Designing a nanobody against Hypp8517

The target is the Hypp8517 protein of Branchiostoma lanceolatum: MTEPGRPTPPGGFTDPANYHITDFRQVEALFSCVKLKGEVEKLIYDGKTFQIYHPISYQSQVVNGKNYKSLVYVVGARSAIGAYVEMTAYYSLDPTMMPVLLNAEWLGEALTQRTEK

The starting binder is a nanobody (VHH): QVQLVESGGGPVEAGGSLRLSCAASGRTEDRPIMAWFRQAPGKEREFLSVLIWEVGIASIADSVKGRFTMSRDPAKITVYLQMNGLKPEDTAVYYCAAVGIPPGERIQRVEGYDDWGQGTQVTVSS

The two are predicted to dock like this:
């Protein structure tokens, strides 16, 4: 059963951590983020391919297993300008199971905020 | 079910550089996580770096950060370990390893990886 008396924060996720190339703690999160790109495309981009799919940061949540929520910068055929996507991946406690996509959603376009080139 | 073959080792003077290669063959699509380890005489294997194949992004162990980098060439199905500023302490057999899913807490441990190459010797003289 759930732990008695433990408060459940909104979302139950850690603060965001930026992806870094030298930080091996990111490997589980980053793998799920990139491995599930095709599933994200199916769910929110009509099966089309993002031309750019740049993982930015992730949050983790301890469940029966582990959830990783990644912020991803994308560019594709929908718009010539970038947008942000959030995707959530789940690893079960079974170490032979691949991560699965729980959700993905658009967070907004980057068009009018700091349109730097 | 992946075959891994390391190459590029050999003697090198302290301060020198070497680039190791690990060529993969077989069911390489089933092994998206690749790593380098080394084993100095009389010591246990030491984790050096791990790379996620699909994006070519690597993480490097603190002990060699700033001197070693890991990369891959998708056309050759090969990962590399670039070693700069070599020291006598870097003398070891270097191993390439692979696994089908991130091994969590075992990412720095030999038990986290299913496939291993035979290793290539690096000898750093002073």
């Amino acid at each position: 059963m759930t732990e008695p008396g433990r408060p459940t924060p909104p979302g139950g996720f850690t603060d965001p951590a930026n992806y870094h190339i030298t930080d091996f703690r990111q490997v589980e999160a980053l793998f799920s983020c990139v491995k599930l790109k095709g599933e994200v495309e199916k769910l929110i981009y009509d099966g089309k391919t993002f031309q750019i799919y740049h993982p930015i940061s992730y949050q983790s949540q301890v469940v029966n297993g582990k959830n990783y929520k990644s912020l991803v910068y994308v560019v594709g055929a929908r718009s010539a300008i970038g947008a942000y996507v959030e995707m959530t991946a789940y690893y079960s406690l079974d170490p032979t199971m691949m991560p699965v996509l729980l959700n993905a959603e658009w967070l907004g376009e980057a068009l009018t905020q700091r349109t730097e080139k | 079910q992946v075959q891994l073959v390391e190459s590029g080792g050999g003697p090198v003077e302290a301060g020198g550089s070497l680039r190791l290669s690990c060529a993969a063959s077989g069911r390489t699509e089933d092994r998206p996580i690749m790593a380098w380890f080394r084993q100095a005489p009389g010591k246990e294997r030491e984790f050096l770096s791990v790379l996620i194949w699909e994006v070519g992004i690597a993480s490097i162990a603190d002990s060699v950060k700033g001197r070693f980098t890991m990369s891959r060439d998708p056309a050759k199905i090969t990962v590399y370990l670039q070693m700069n500023g070599l020291k006598p302490e870097d003398t070891a057999v270097y191993y390439c390893a692979a696994v089908g899913i991130p091994p969590g807490e075992r990412i720095q441990r030999v038990e986290g990886y299913d496939d291993w190459g035979q290793g290539t010797q690096v000898t750093v003289s002073s």

The site centers on a helical patch of the target, where V27, L30, F31 and V34 meet nonpolar side chains from the binder's CDR loops. The target loop around I21 and F24 flanks this patch, and CDR3 also reaches target Y91, M97 and M98. Residues are numbered sequentially along each chain, not by an antibody scheme.

All structures and effects on binding here are computed, not measured. Each design makes one substitution in the baseline, the best design so far, and the substitution is carried forward only if predicted affinity is higher.

What does R106Y do in the binder's CDR3, where the arginine has no steady contact with the target? Predicted affinity is lower. The tyrosine finds no lasting partner either, so the contacts do not explain the result.

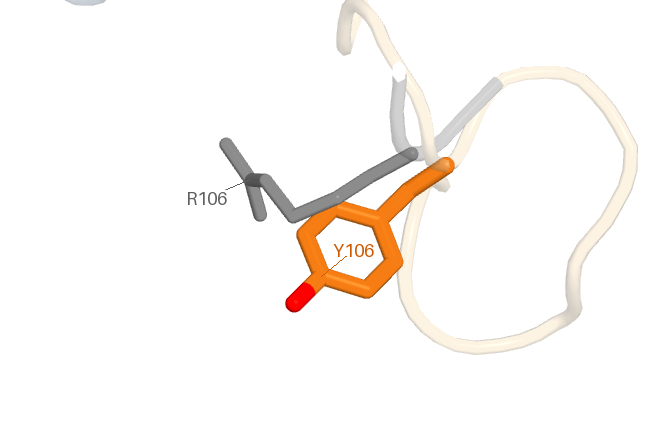
R106Y is shown with the old side chain in gray and the new one in orange, with no target residue (blue in other close-ups) near enough to draw. Throughout, dashed lines are the polar contacts of just the one model drawn; the text counts only contacts that most of the models share.

Binder I107, in CDR3, rests against target F24 and V27. How does I107F fare? This design has lower predicted affinity. The ring contacts target D23 and F24 but not V27. Binder E54 gains contact with target V34, while binder S59 loses a hydrogen bond to the target I21 backbone and binder P102 loses target V27. The bulkier side chain probably shifts its neighbors.

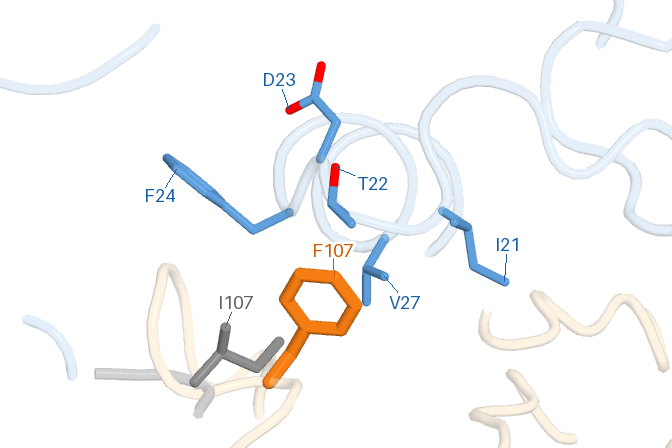
I107F is shown with target I21, T22, D23, F24 and V27.

In CDR2, binder E54 only grazes target V34 and K35. What follows from E54Q? Predicted affinity is about the same, and the baseline keeps E54. The glutamine settles against target V34 and binder E105 meets target F24, but binder I33, S59 and K65 lose their packing with target F31, F24 and T22, respectively. The gains and losses may cancel.

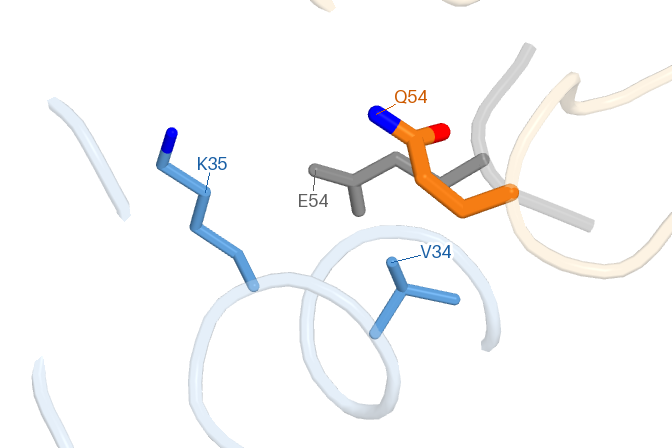
E54Q is shown with target V34 and K35.

Binder I33, in CDR1, lies against target F31. What is the effect of I33W? Predicted affinity is much lower. The complex can no longer be modelled with confidence, so no new contacts can be assigned. Tryptophan may be too large for the space beside the target's ring.

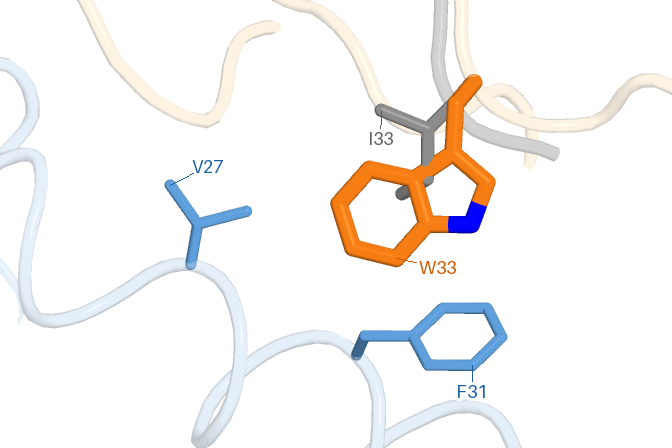
I33W is shown with target V27 and F31.

Binder S59, in CDR2, hydrogen-bonds to the backbone of target I21 and D23 and touches F24. How does S59H compare? It gives lower predicted affinity. Histidine contacts target I21, F24, Q26 and V27 and keeps a hydrogen bond to I21, but the backbone-to-backbone bond with I21 and the bond to D23 are gone. A small side chain probably lets the two backbones approach more closely.

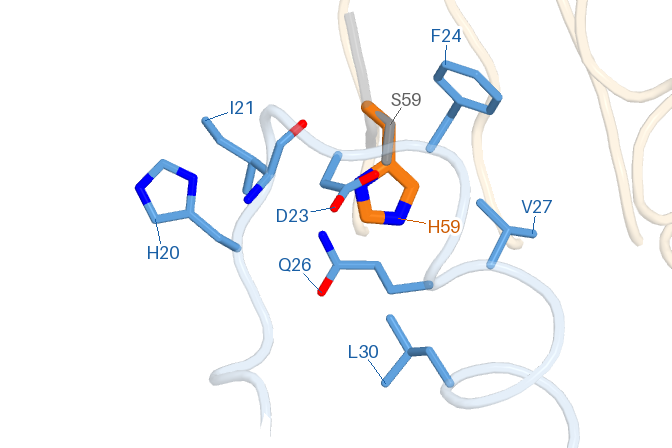
S59H is shown with target residues including I21, D23, F24, Q26 and V27.

What happens with V50H, at a binder CDR2 position that only brushes target F24 and V27? Predicted affinity falls far below the baseline, and no reliable binding arrangement emerges. A larger, polar ring may fit poorly beside these nonpolar residues, however lightly the valine touches them.

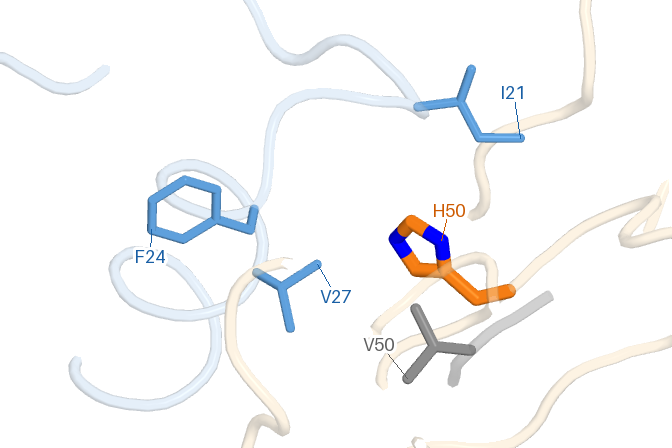
V50H is shown with target I21, F24 and V27.

I33D puts a short acidic side chain where the binder's isoleucine meets target F31. How does this design do? Its predicted affinity is much lower, and its placement on the target is uncertain. Burying a carboxylate against a phenyl ring is usually costly. Together with I33W, this suggests that the position needs both moderate size and nonpolar character.

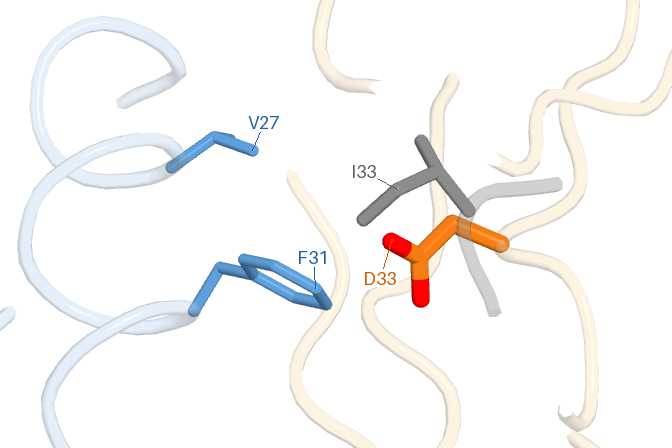
I33D, laid onto the baseline's pose, is shown with target V27 and F31.

Binder I52, in CDR2, sits among target V27, L30 and F31. What does I52E do? The result is much lower predicted affinity, with no dependable model of the complex. Glutamate would have to shed water in a hydrophobic patch with no countercharge, which is the likely penalty.

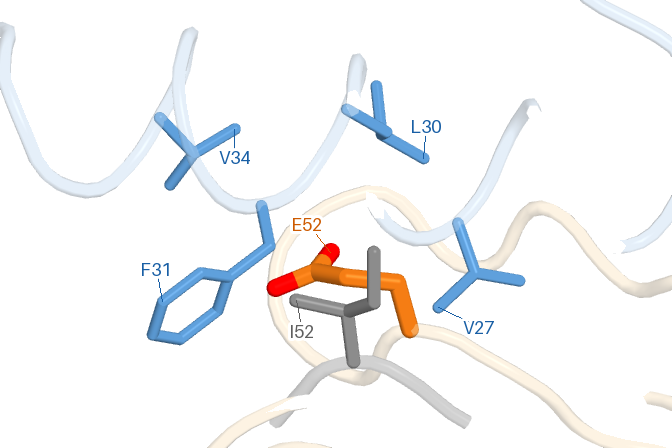
I52E is shown with target V27, L30, F31 and V34.

Binder P103, in CDR3, makes no consistent contact with the target. What comes of P103R? Predicted affinity is higher, and this design becomes the baseline. The arginine lies against target Y91 and P95 and hydrogen-bonds to the backbone of S92, D94 and M97, while binder framework residue F47 gains contact with target F24. Arginine's reach and hydrogen-bond donors appear well suited to the carbonyls of this target loop.

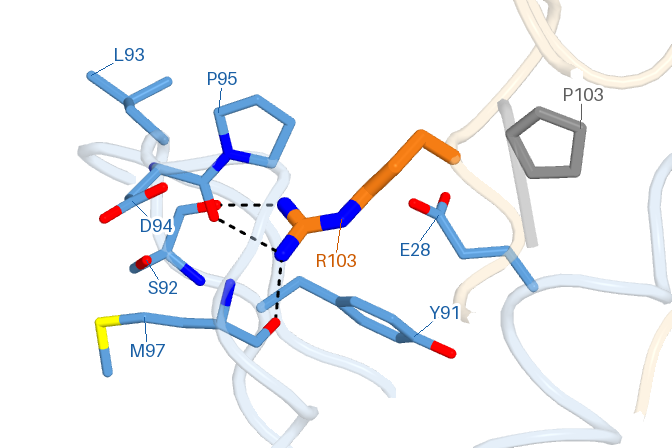
P103R is shown with target E28, Y91, S92, L93, D94, P95 and M97.

Nearby in CDR3, binder I101 now touches target Y91, T96, M97 and M98. How does I101S fare? It has higher predicted affinity, so S101 joins R103 in the baseline. Serine trades that packing for a hydrogen bond to the target M97 backbone. Binder P32 also gains contact with target M98, and binder E54 and D62 form salt bridges with target K35 and R25, respectively. The smaller side chain may let the whole nanobody settle into a better fit.

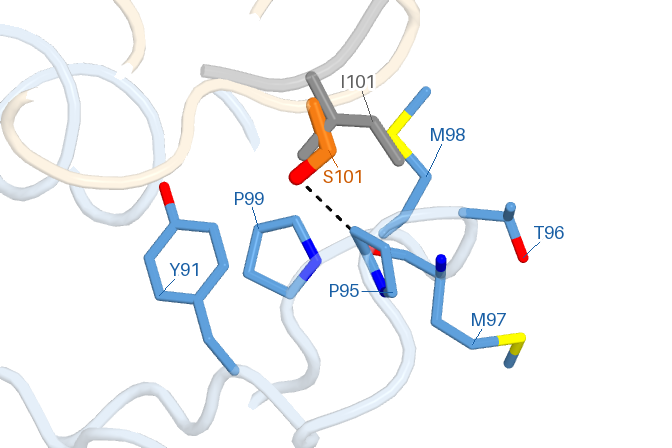
I101S is shown with target Y91, P95, T96, M97, M98 and P99.

Between those two positions, binder P102 nestles against target V27, E28 and F31. What is the effect of P102R? Predicted affinity is much lower, and the binder cannot be placed with confidence. Arginine could in principle pair with target E28, but proline's compact shape or its restraint on the backbone probably matters more.

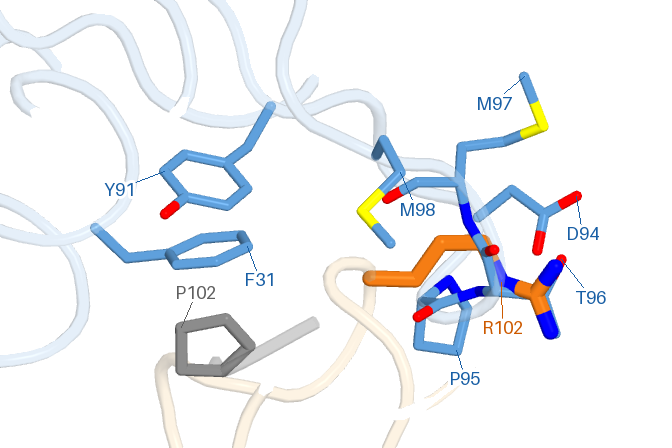
P102R, laid onto the baseline's pose, is shown with target F31, Y91 and D94 through M98.

In the current baseline, binder S59 contacts target T22, D23 and F24 and hydrogen-bonds to the F24 backbone. What does S59R do? This design has much lower predicted affinity. Arginine touches target I21 and F24 without that hydrogen bond. Binder I107 regains target F24, but binder I57 loses target I21, and the salt bridge from binder D62 to target R25 breaks. As with histidine, extra bulk seems to spoil the close fit to this loop.

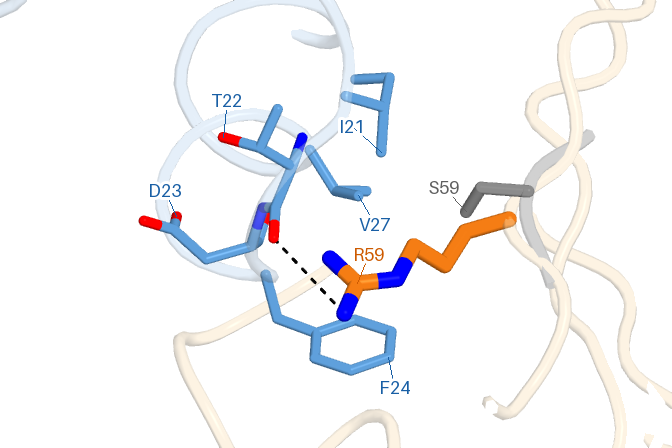
S59R is shown with target I21, T22, D23, F24 and V27.

P102M offers target V27, E28 and F31 a flexible, nonpolar side chain in place of the binder's proline. How does it compare? Predicted affinity is far lower, with no trustworthy arrangement of the two chains. Since methionine is uncharged, charge alone is unlikely to explain the P102R result.

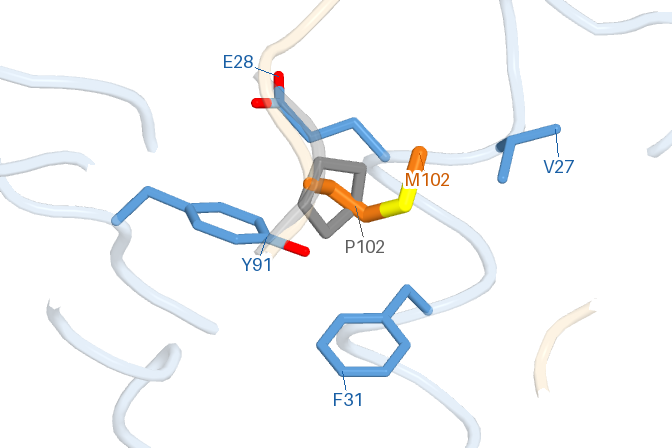
P102M is shown with target V27, E28, F31 and Y91.

Binder R103 contacts target Y91 and P95 and the backbone of S92, D94 and M97. What happens when R103P restores the original proline, with S101 still present? Predicted affinity is much lower. Proline has no steady hold on the target, and the salt bridges to target K35 and R25 disappear, as does the contact of binder P32 with target M98. Binder S59 gains a hydrogen bond to the target D23 backbone and binder I107 meets target F24, apparently without compensating. The distant contacts that arrive with S101 therefore seem to depend on R103 too.

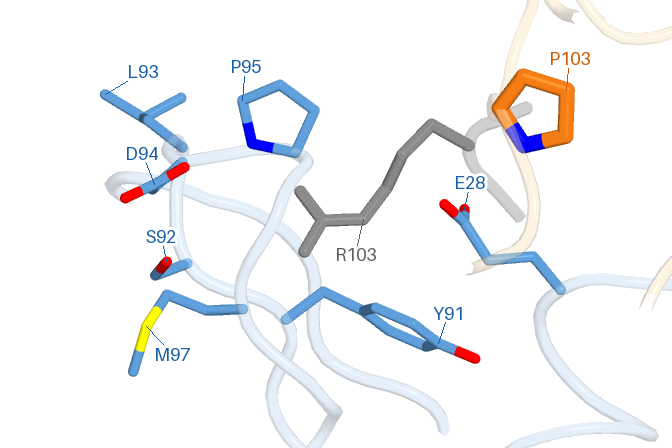
R103P is shown with target E28, Y91, S92, L93, D94, P95 and M97.

Binder A58, in CDR2, makes only glancing contact with target T22. What follows from A58G? Predicted affinity drops far below the baseline. Glycine just skims target T22 and V27. Binder S59 and R103 gain hydrogen bonds to the backbone of target T22 and P95, respectively, but binder P32, F47 and E54 lose their respective contacts with target M98, F24 and K35. Glycine's flexibility may loosen CDR2 and alter how the binder sits.

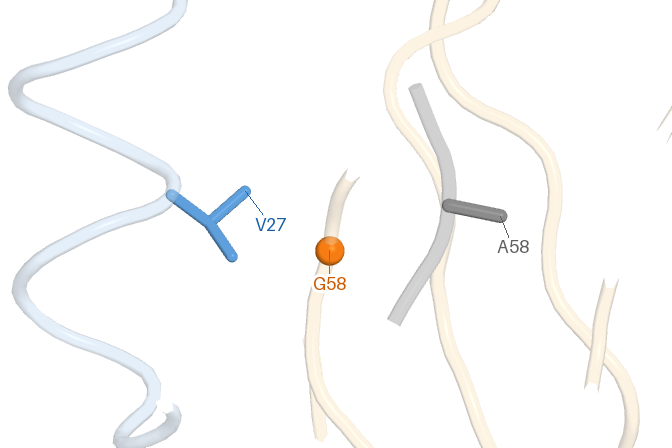
A58G is shown with target V27.

How does P102Y fare, with an aromatic ring where the binder's proline meets target V27, E28 and F31? Its predicted affinity is much lower, and the modelled complex is too uncertain to yield contacts. Charged, aliphatic and aromatic replacements give the same outcome, which points to proline's small size, its rigidity or both.

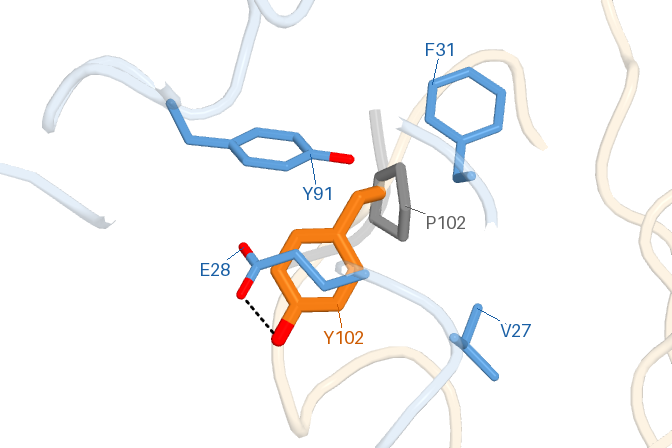
P102Y is shown with target V27, E28, F31 and Y91.

The best design overall carries P103R and I101S, with a confidently modelled interface and much higher predicted affinity than the starting nanobody: QVQLVESGGGPVEAGGSLRLSCAASGRTEDRPIMAWFRQAPGKEREFLSVLIWEVGIASIADSVKGRFTMSRDPAKITVYLQMNGLKPEDTAVYYCAAVGSPRGERIQRVEGYDDWGQGTQVTVSS

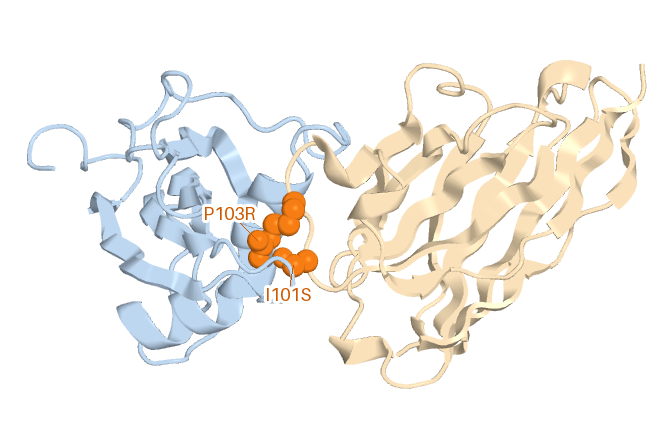
The final complex is shown with the target in pale blue, the binder in pale orange and the side chains changed by I101S and P103R as orange spheres.

The predictions favor a binder that covers the target's helical patch of V27, L30, F31 and V34 with modestly sized nonpolar side chains, here P32, I33, I52, V55, I57, P102 and I107. Beside it, they favor hydrogen bonds to the backbone of the target's loops: a long donor at binder R103 for target S92, D94 and M97, and small polar residues at binder S101 and S59 for target M97 and F24. Binder F47, V50 and Q108 gather around target F24, and binder E54 and D62 pair with target K35 and R25, although no design isolates the value of those salt bridges.

The predictions disfavor charge at binder positions 33 and 52, the bulkier replacements tried at 33, 50, 59 and 107, tyrosine at 106, glycine at 58, and giving up P102 or R103. Overall, they favor keeping the compact hydrophobic center intact while CDR3 makes polar contacts with the backbone of the neighboring target loop.